# Designing an antibody Fv against a bacterial nucleotidyltransferase

The target is a bacterial nucleotidyltransferase: MENRLKYKIHQYADAVQNFEESLSIDFNKYPEVVIDSLKSGRVQKFKFCVELLWKTIKIYLWEINGIDSKSPKIVVKDFFNLDNCSVQEYEKLIEMLNDRNKLSHIYSKEQFEEIYNRVVQTLPVFLKVKKVLL

The starting Fv, numbered sequentially along each chain: VH: QVQLVQSGAEVKKPGASVKVSCKASGYTFTSYYIQWVRQAPGQGLEWMGEIIPSSGKTEYTENFKDRVTMTRDTSTSTVYMELSSLRSEDTAVYYCARLYGPDPAFRYFDVWGQGTLVTVSS VL: DIQMTQSPSSLSASVGDRVTITCGASENIFTFLNWYQQKPGKAPKLLIYGADRLYDGVPSRFSGSGSGTDFTLTISSLQPEDFATYYCQNYVTGPYTFGQGTKVEIK

The two are predicted to dock like this:
Amino acid sequence: MENRLKYKIHQYADAVQNFEESLSIDFNKYPEVVIDSLKSGRVQKFKFCVELLWKTIKIYLWEINGIDSKSPKIVVKDFFNLDNCSVQEYEKLIEMLNDRNKLSHIYSKEQFEEIYNRVVQTLPVFLKVKKVLL
Amino acid sequence: QVQLVQSGAEVKKPGASVKVSCKASGYTFTSYYIQWVRQAPGQGLEWMGEIIPSSGKTEYTENFKDRVTMTRDTSTSTVYMELSSLRSEDTAVYYCARLYGPDPAFRYFDVWGQGTLVTVSS
Amino acid sequence: DIQMTQSPSSLSASVGDRVTITCGASENIFTFLNWYQQKPGKAPKLLIYGADRLYDGVPSRFSGSGSGTDFTLTISSLQPEDFATYYCQNYVTGPYTFGQGTKVEIK
């Protein structure tokens, strides 16, 4: 495995571990203003994981398959087309890329909470991709 | 203190409808989602769907989406579950439950109603 | 839909025995799993949330473990009041599916 890819996989794995650890915190013990800060922290960790996910897959596809994918969605599509994940996992990955982008344009608490609920459910997909890359 | 109190038992014929009420007390009604779960005699628990009291938004499982309607009345802190086109296999105890956990990482049904027996027989 | 499969469907044990109930998920649900106890004629009550967190007021003989697809509820020393049916529940997304239940009978 080339040193660049190995280093990037390590960065991705560390980001996923940090996101995973944030999901272990029981918010029920905290005041609302603290909960809002903790939710923001999870969202930031999610965004970081999504960025590292597609950038790491991009390097993986080049090193393993000789494919130079140009954009995040094409990277995820090529990853799926090479049988690295199921169609359900592919659809979740696309939704995650879309949700990362939507988080920059939140207009209401209701919109934020809807996206946030999906964010919390993404850890298994991050862990699956980690397993494929290792 | 926190309570969900359901309406009484019902006996219905096949093809009829039933509407079960669930009155909440002891907490801010609009702050928590309400779930409906049924249990046929001698069987396990089957999740039917949920309602968001603040908006009235609902989600139903595929098995029930064509026959179930959940509504709420915020002025009385009450949710309703209506099941139409009843069949004998709809004979069950129907529970409402409060979903606790403002964080989806830690969500559970912390308060349950006492259950409402609905019997469907000819 | 995520399917939850419990094993065994029933068991008999003596007071003081260690009891283990398993729950398998059809997909990775991380630790998003709860355990409930239900006695005849009563609504279920929460025992364990988040796979391994003991709910307030639940005796410490109850414990949960697992992550991903395989989960376990353990009763370290069975008491007469533990005669009940136990359900696991996924809460990743709706539907919030339950296992089929495990009935624990005292010999």

All structures and binding effects here are predicted rather than measured, and they may be mistaken.

## The CDR-H3 loop

The first variant is heavy-chain D103W. Asp103 rests against target Phe27 and forms a salt bridge with target Arg42. The mutation is computed to be unfavorable, and the starting Fv remains the working design. No reliable binding pose emerges, probably because tryptophan removes the charge that pairs with Arg42 and puts a bulky ring in its place.

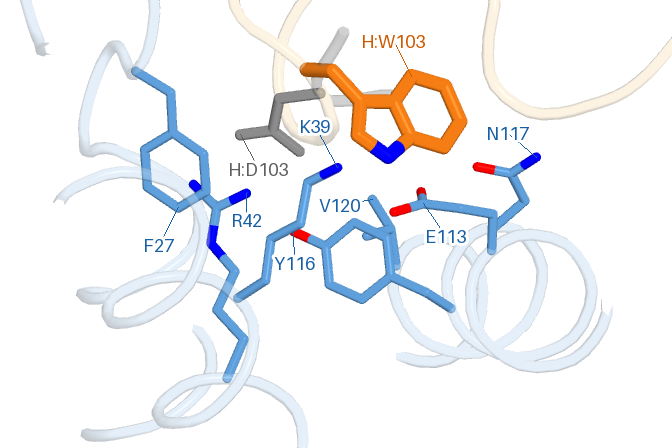
Heavy-chain D103W overlaid on the starting pose near target Phe27, Arg42 and Tyr116, with the old side chain gray, the new one orange and target residues blue. Dashes in these pictures mark polar contacts in a single prediction; a bond that most other predictions lack is treated as absent in the text.

Next comes heavy-chain Y100M+P102R+A105V with light-chain F30L. In the heavy chain, Tyr100 lies against target Asn28, Pro102 grazes target Asn28 and Lys39, and Ala105 only brushes target Leu23, Arg42 and Val120. Light-chain Phe30 contacts target Glu20, Leu23 and Leu123. The combination is computed to be strongly favorable and becomes the working design.

Met100 keeps the Asn28 contact, Arg102 makes backbone hydrogen bonds to Asn28 and Lys39 and leans on target Ile35, and Val105 settles against Leu23 and Val120. Heavy-chain Tyr108 gains a hydrogen bond to target Asp26. In the light chain, Leu30 now meets target Gln121, while Asn28, Phe32 and Val92 give up contacts. A more closely fitted CDR-H3 plausibly outweighs those losses, although no single mutation can be credited.

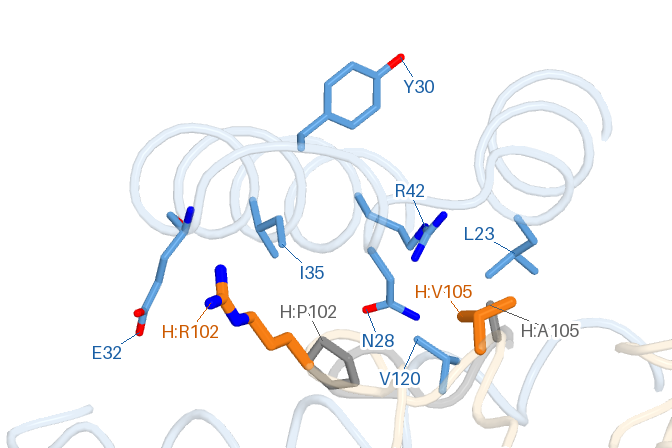
Heavy-chain P102R+A105V with target Leu23, Asn28, Glu32, Ile35 and Val120.

Heavy-chain M100K+R102P+P104T+V105K changes Met100, Arg102 and Val105, with the contacts just described, plus Pro104, which sits on target Tyr116. This set is computed to be very unfavorable. The complex has no dependable pose. Lysine at 105 would bring a charge onto the target's hydrophobic Leu23 and Val120, and moving a proline from 104 to 102 could reshape the loop, but these effects cannot be separated.

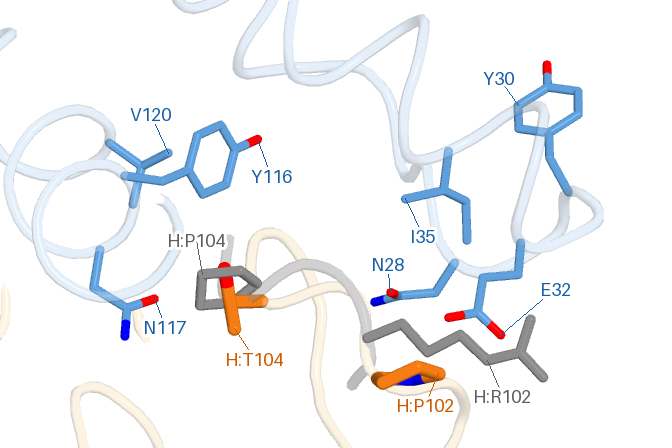
Heavy-chain R102P+P104T overlaid on the working design's pose, near target Asn28, Ile35 and Tyr116.

Heavy-chain Y108R replaces the tyrosine that hydrogen-bonds to target Asp26. Its effect is computed to be strongly unfavorable, and the binding mode becomes uncertain. Arginine looks like a natural partner for aspartate, so the result suggests that the tyrosine ring does something more, perhaps bracing the loop.

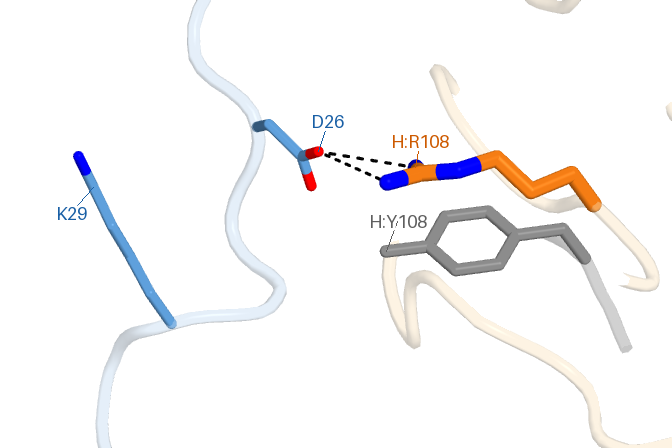
Heavy-chain Y108R beside target Asp26 and Lys29.

With heavy-chain F106A, the residue in question lies across target Ser24, Ile25 and Asp26 and makes a backbone hydrogen bond to target Asn28. Trimming it is computed to be highly unfavorable. No trustworthy pose remains. Alanine has the same backbone groups, so the likely cause is the loss of the ring's broad packing surface.

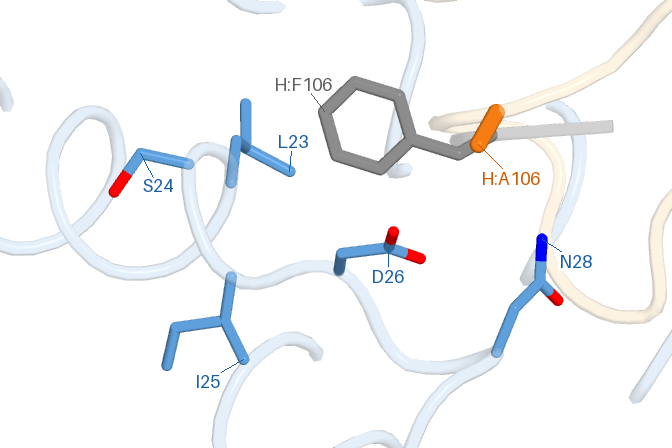
Heavy-chain F106A against target Ser24, Ile25, Asp26 and Asn28.

Another variant joins heavy-chain M100L+R102P+P104T to light-chain P95K. The original heavy-chain residues contact target Asn28, Ile35, Lys39 and Tyr116, whereas light-chain Pro95 has no consistent partner on the target. Together the mutations are computed to be very unfavorable, with no clear pose. Val105 is intact this time, so suspicion falls on the recurring R102P+P104T pair, though the other mutations may contribute.

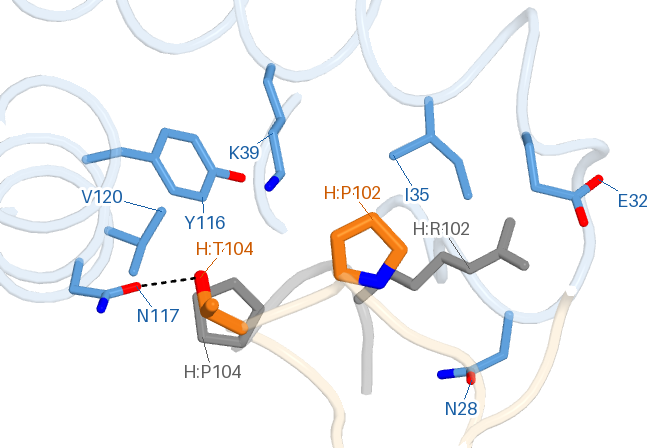
Heavy-chain R102P+P104T near target Asn28, Ile35, Lys39 and Tyr116.

Heavy-chain D103F+V105A+Y108F is then combined with light-chain D56Y. Asp103 by now hydrogen-bonds to target Tyr116 and, through a backbone bond, to target Asn28, alongside its Phe27 and Arg42 contacts. Val105 covers target Leu23 and Val120, Tyr108 bonds to target Asp26, and light-chain Asp56 just reaches target Lys29. The outcome is computed to be strongly unfavorable, and the Fv cannot be placed with confidence. This agrees with D103W in suggesting that an aromatic ring cannot replace the carboxylate, but the smaller side chain at 105 and the missing hydroxyl at 108 could also matter.

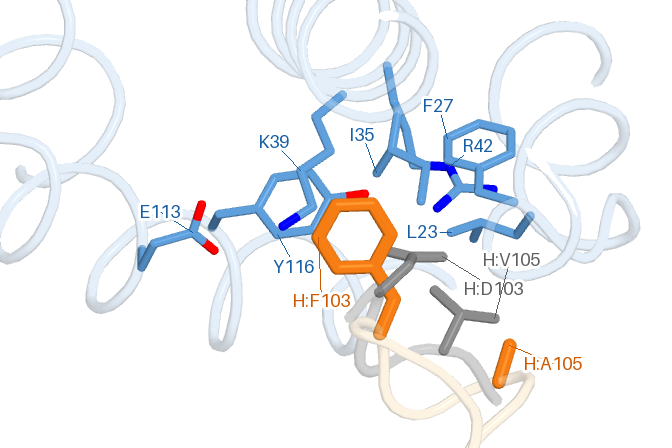
Heavy-chain D103F+V105A overlaid on the working design's pose, near target Leu23, Phe27, Arg42 and Tyr116.

## CDR-L1 and CDR-L2

Light-chain L30M alters a leucine that rests on target Gln121. The swap is computed to be favorable and is carried into the working design. Met30 keeps Gln121 and also reaches target Pro124. Light-chain Asn28 regains its Pro124 contact, and light-chain Val92 its backbone hydrogen bond to Gln121. The longer, unbranched methionine probably follows this surface better than leucine. There is some trade-off in the heavy chain, where Met100 leaves target Asn28, Arg102 leaves target Ile35, and Tyr108 loses its bond to target Asp26.

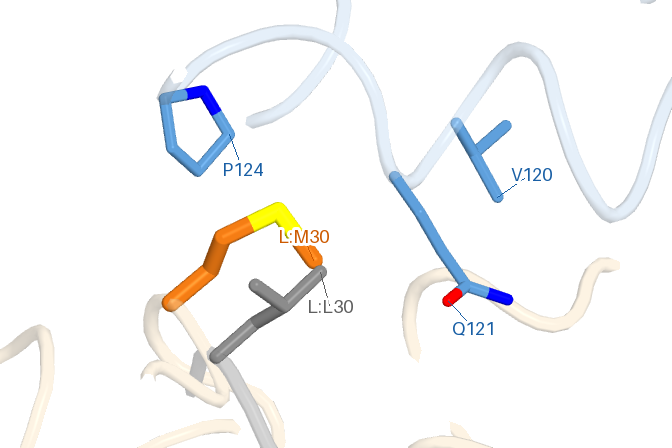
Light-chain L30M with target Val120, Gln121 and Pro124.

In light-chain R53L, the outgoing arginine hydrogen-bonds to the backbone of target Ser24. This one is computed to be unfavorable. Leu53 makes no lasting contact with the target, as might be expected of a shorter side chain with no hydrogen-bond donor to offer a backbone carbonyl.

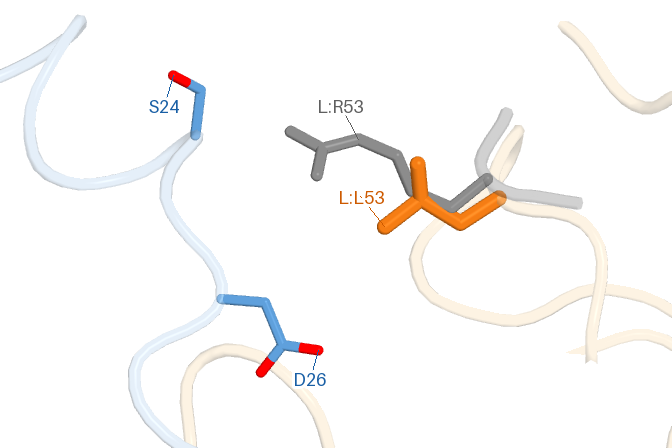
Light-chain R53L near target Ser24 and Asp26.

Light-chain F32G removes a ring that, in the working design, only skims target Val120. The change is computed to be highly unfavorable and leaves the pose unresolved. So light a contact does not explain the size of the effect. The ring may support neighboring loops, or glycine may make CDR-L1 too flexible.

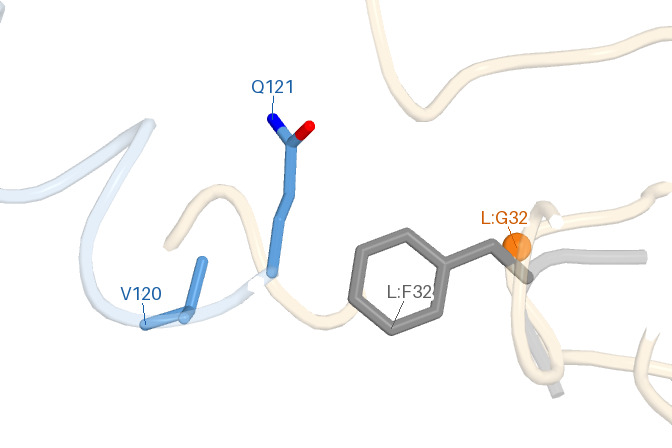
Light-chain F32G near target Val120 and Gln121.

## The tip of CDR-H3

Heavy-chain F106L returns to the phenylalanine that spans target Ser24, Ile25 and Asp26 and makes a backbone bond to target Asn28. Leucine here is computed to be very unfavorable, with no settled pose. Taken with F106A, this suggests that hydrophobicity alone is insufficient and that the site needs the size and flat shape of a ring.

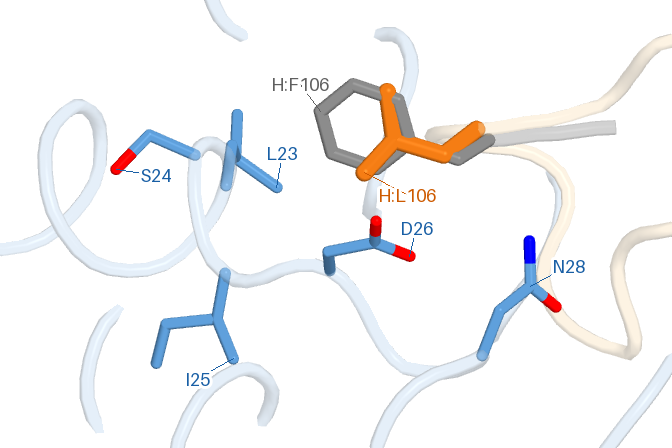
Heavy-chain F106L against target Ser24, Ile25, Asp26 and Asn28.

The next variant is heavy-chain T30K+G101N+R102P+P104S. Thr30, in CDR-H1, has no regular target contact, and Gly101 grazes target Asn28. Arg102 makes its backbone bonds to target Asn28 and Lys39 and now a salt bridge with target Glu32, while Pro104 lies on target Tyr116 and Val120. The set is computed to be strongly unfavorable, and no convincing pose is found. Proline at 102 can supply neither the positive charge nor a backbone NH, which may be part of the cause. However, R102P has always been accompanied by the loss of Pro104, so neither can be blamed alone.

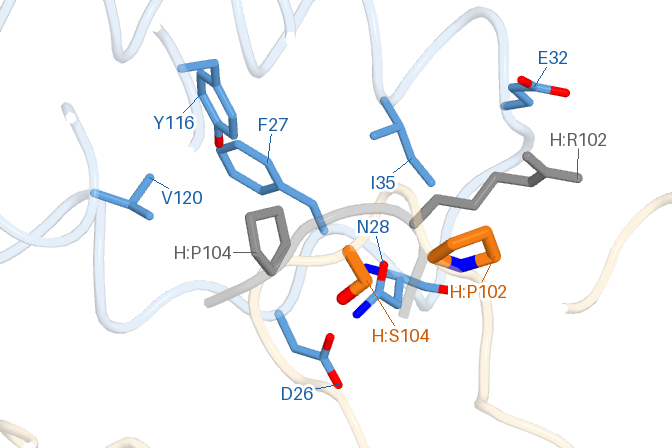
Heavy-chain R102P+P104S overlaid on the working design's pose, near target Asn28, Glu32, Tyr116 and Val120.

## CDR-L3 and the base of CDR-H3

Light-chain V92F enlarges a residue that both presses against target Gln121 and forms a backbone hydrogen bond with it. The larger side chain is computed to be favorable, and the working design takes it on. Phe92 preserves both interactions, and light-chain Met30 adds a contact with target Leu123. The ring may cover Gln121 more fully or help position Met30, though the contacts change too little to say which.

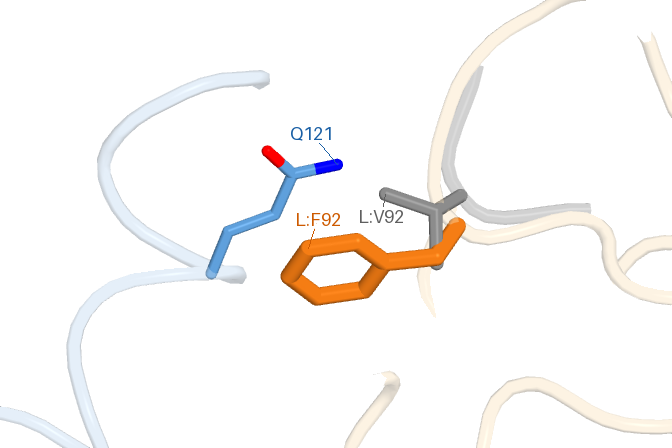
Light-chain V92F with target Gln121.

Heavy-chain Y108R is tried in this background, where Tyr108 no longer has a persistent target contact. Once again it is computed to be strongly unfavorable. Arg108 does form a salt bridge with target Asp26, and heavy-chain Arg102 finds the backbone of target Tyr30. But Arg102 loses its backbone bonds to target Asn28 and Lys39, and heavy-chain Asp103 loses its own to Asn28. Both Y108R results fit the idea that tyrosine helps hold CDR-H3 in shape, and that this is worth more than an added ion pair.

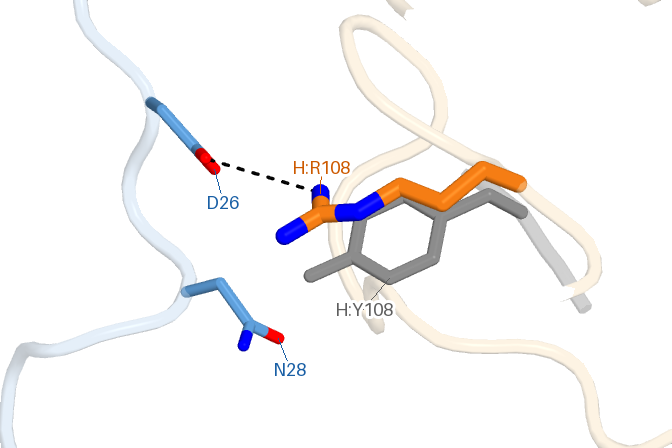
Heavy-chain Y108R near target Asp26 and Asn28.

## The interface as a whole

The best design carries heavy-chain Y100M+P102R+A105V and light-chain F30M+V92F. Relative to the start it is computed to be strongly favorable, and its interface is predicted with confidence.

Its sequence: VH: QVQLVQSGAEVKKPGASVKVSCKASGYTFTSYYIQWVRQAPGQGLEWMGEIIPSSGKTEYTENFKDRVTMTRDTSTSTVYMELSSLRSEDTAVYYCARLMGRDPVFRYFDVWGQGTLVTVSS VL: DIQMTQSPSSLSASVGDRVTITCGASENIMTFLNWYQQKPGKAPKLLIYGADRLYDGVPSRFSGSGSGTDFTLTISSLQPEDFATYYCQNYFTGPYTFGQGTKVEIK

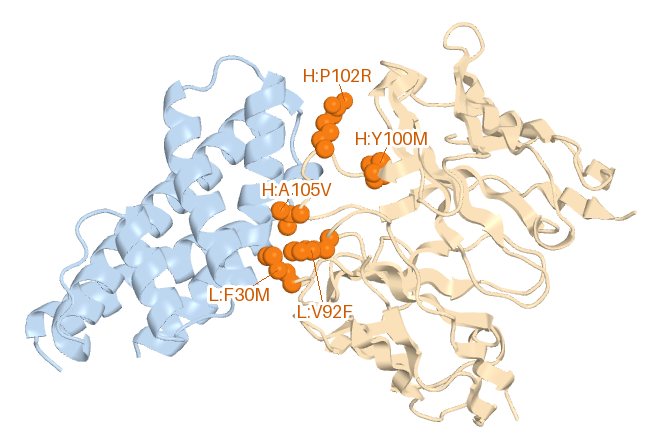
The whole final complex, with the target pale blue, the Fv pale orange and side chains that differ from the start as orange spheres.

The predictions favor a CDR-H3 that keeps backbone hydrogen bonds from heavy-chain positions 102, 103 and 106 to target Asn28. They support an acidic side chain at 103 for target Arg42, an aromatic ring at 106 over target Ser24 and Asp26, and tyrosine at 108. The best design also has Arg102 paired with target Glu32, Pro104 on target Tyr116, and hydrophobic Val105 on target Leu23 and Val120, although these were only tested in combinations.

On the light chain, the predictions favor a flexible hydrophobic side chain at 30 along target Gln121, Leu123 and Pro124, phenylalanine at 32 and 92, and a long hydrogen-bond donor at 53 for the backbone of target Ser24.

They argue against bulky aromatics at heavy-chain 103, shrinking heavy-chain Phe106 or light-chain Phe32, and changing heavy-chain Arg102 and Pro104 together. They also disfavor adding a salt bridge to target Asp26 at the expense of the hydrogen bonds to target Asn28.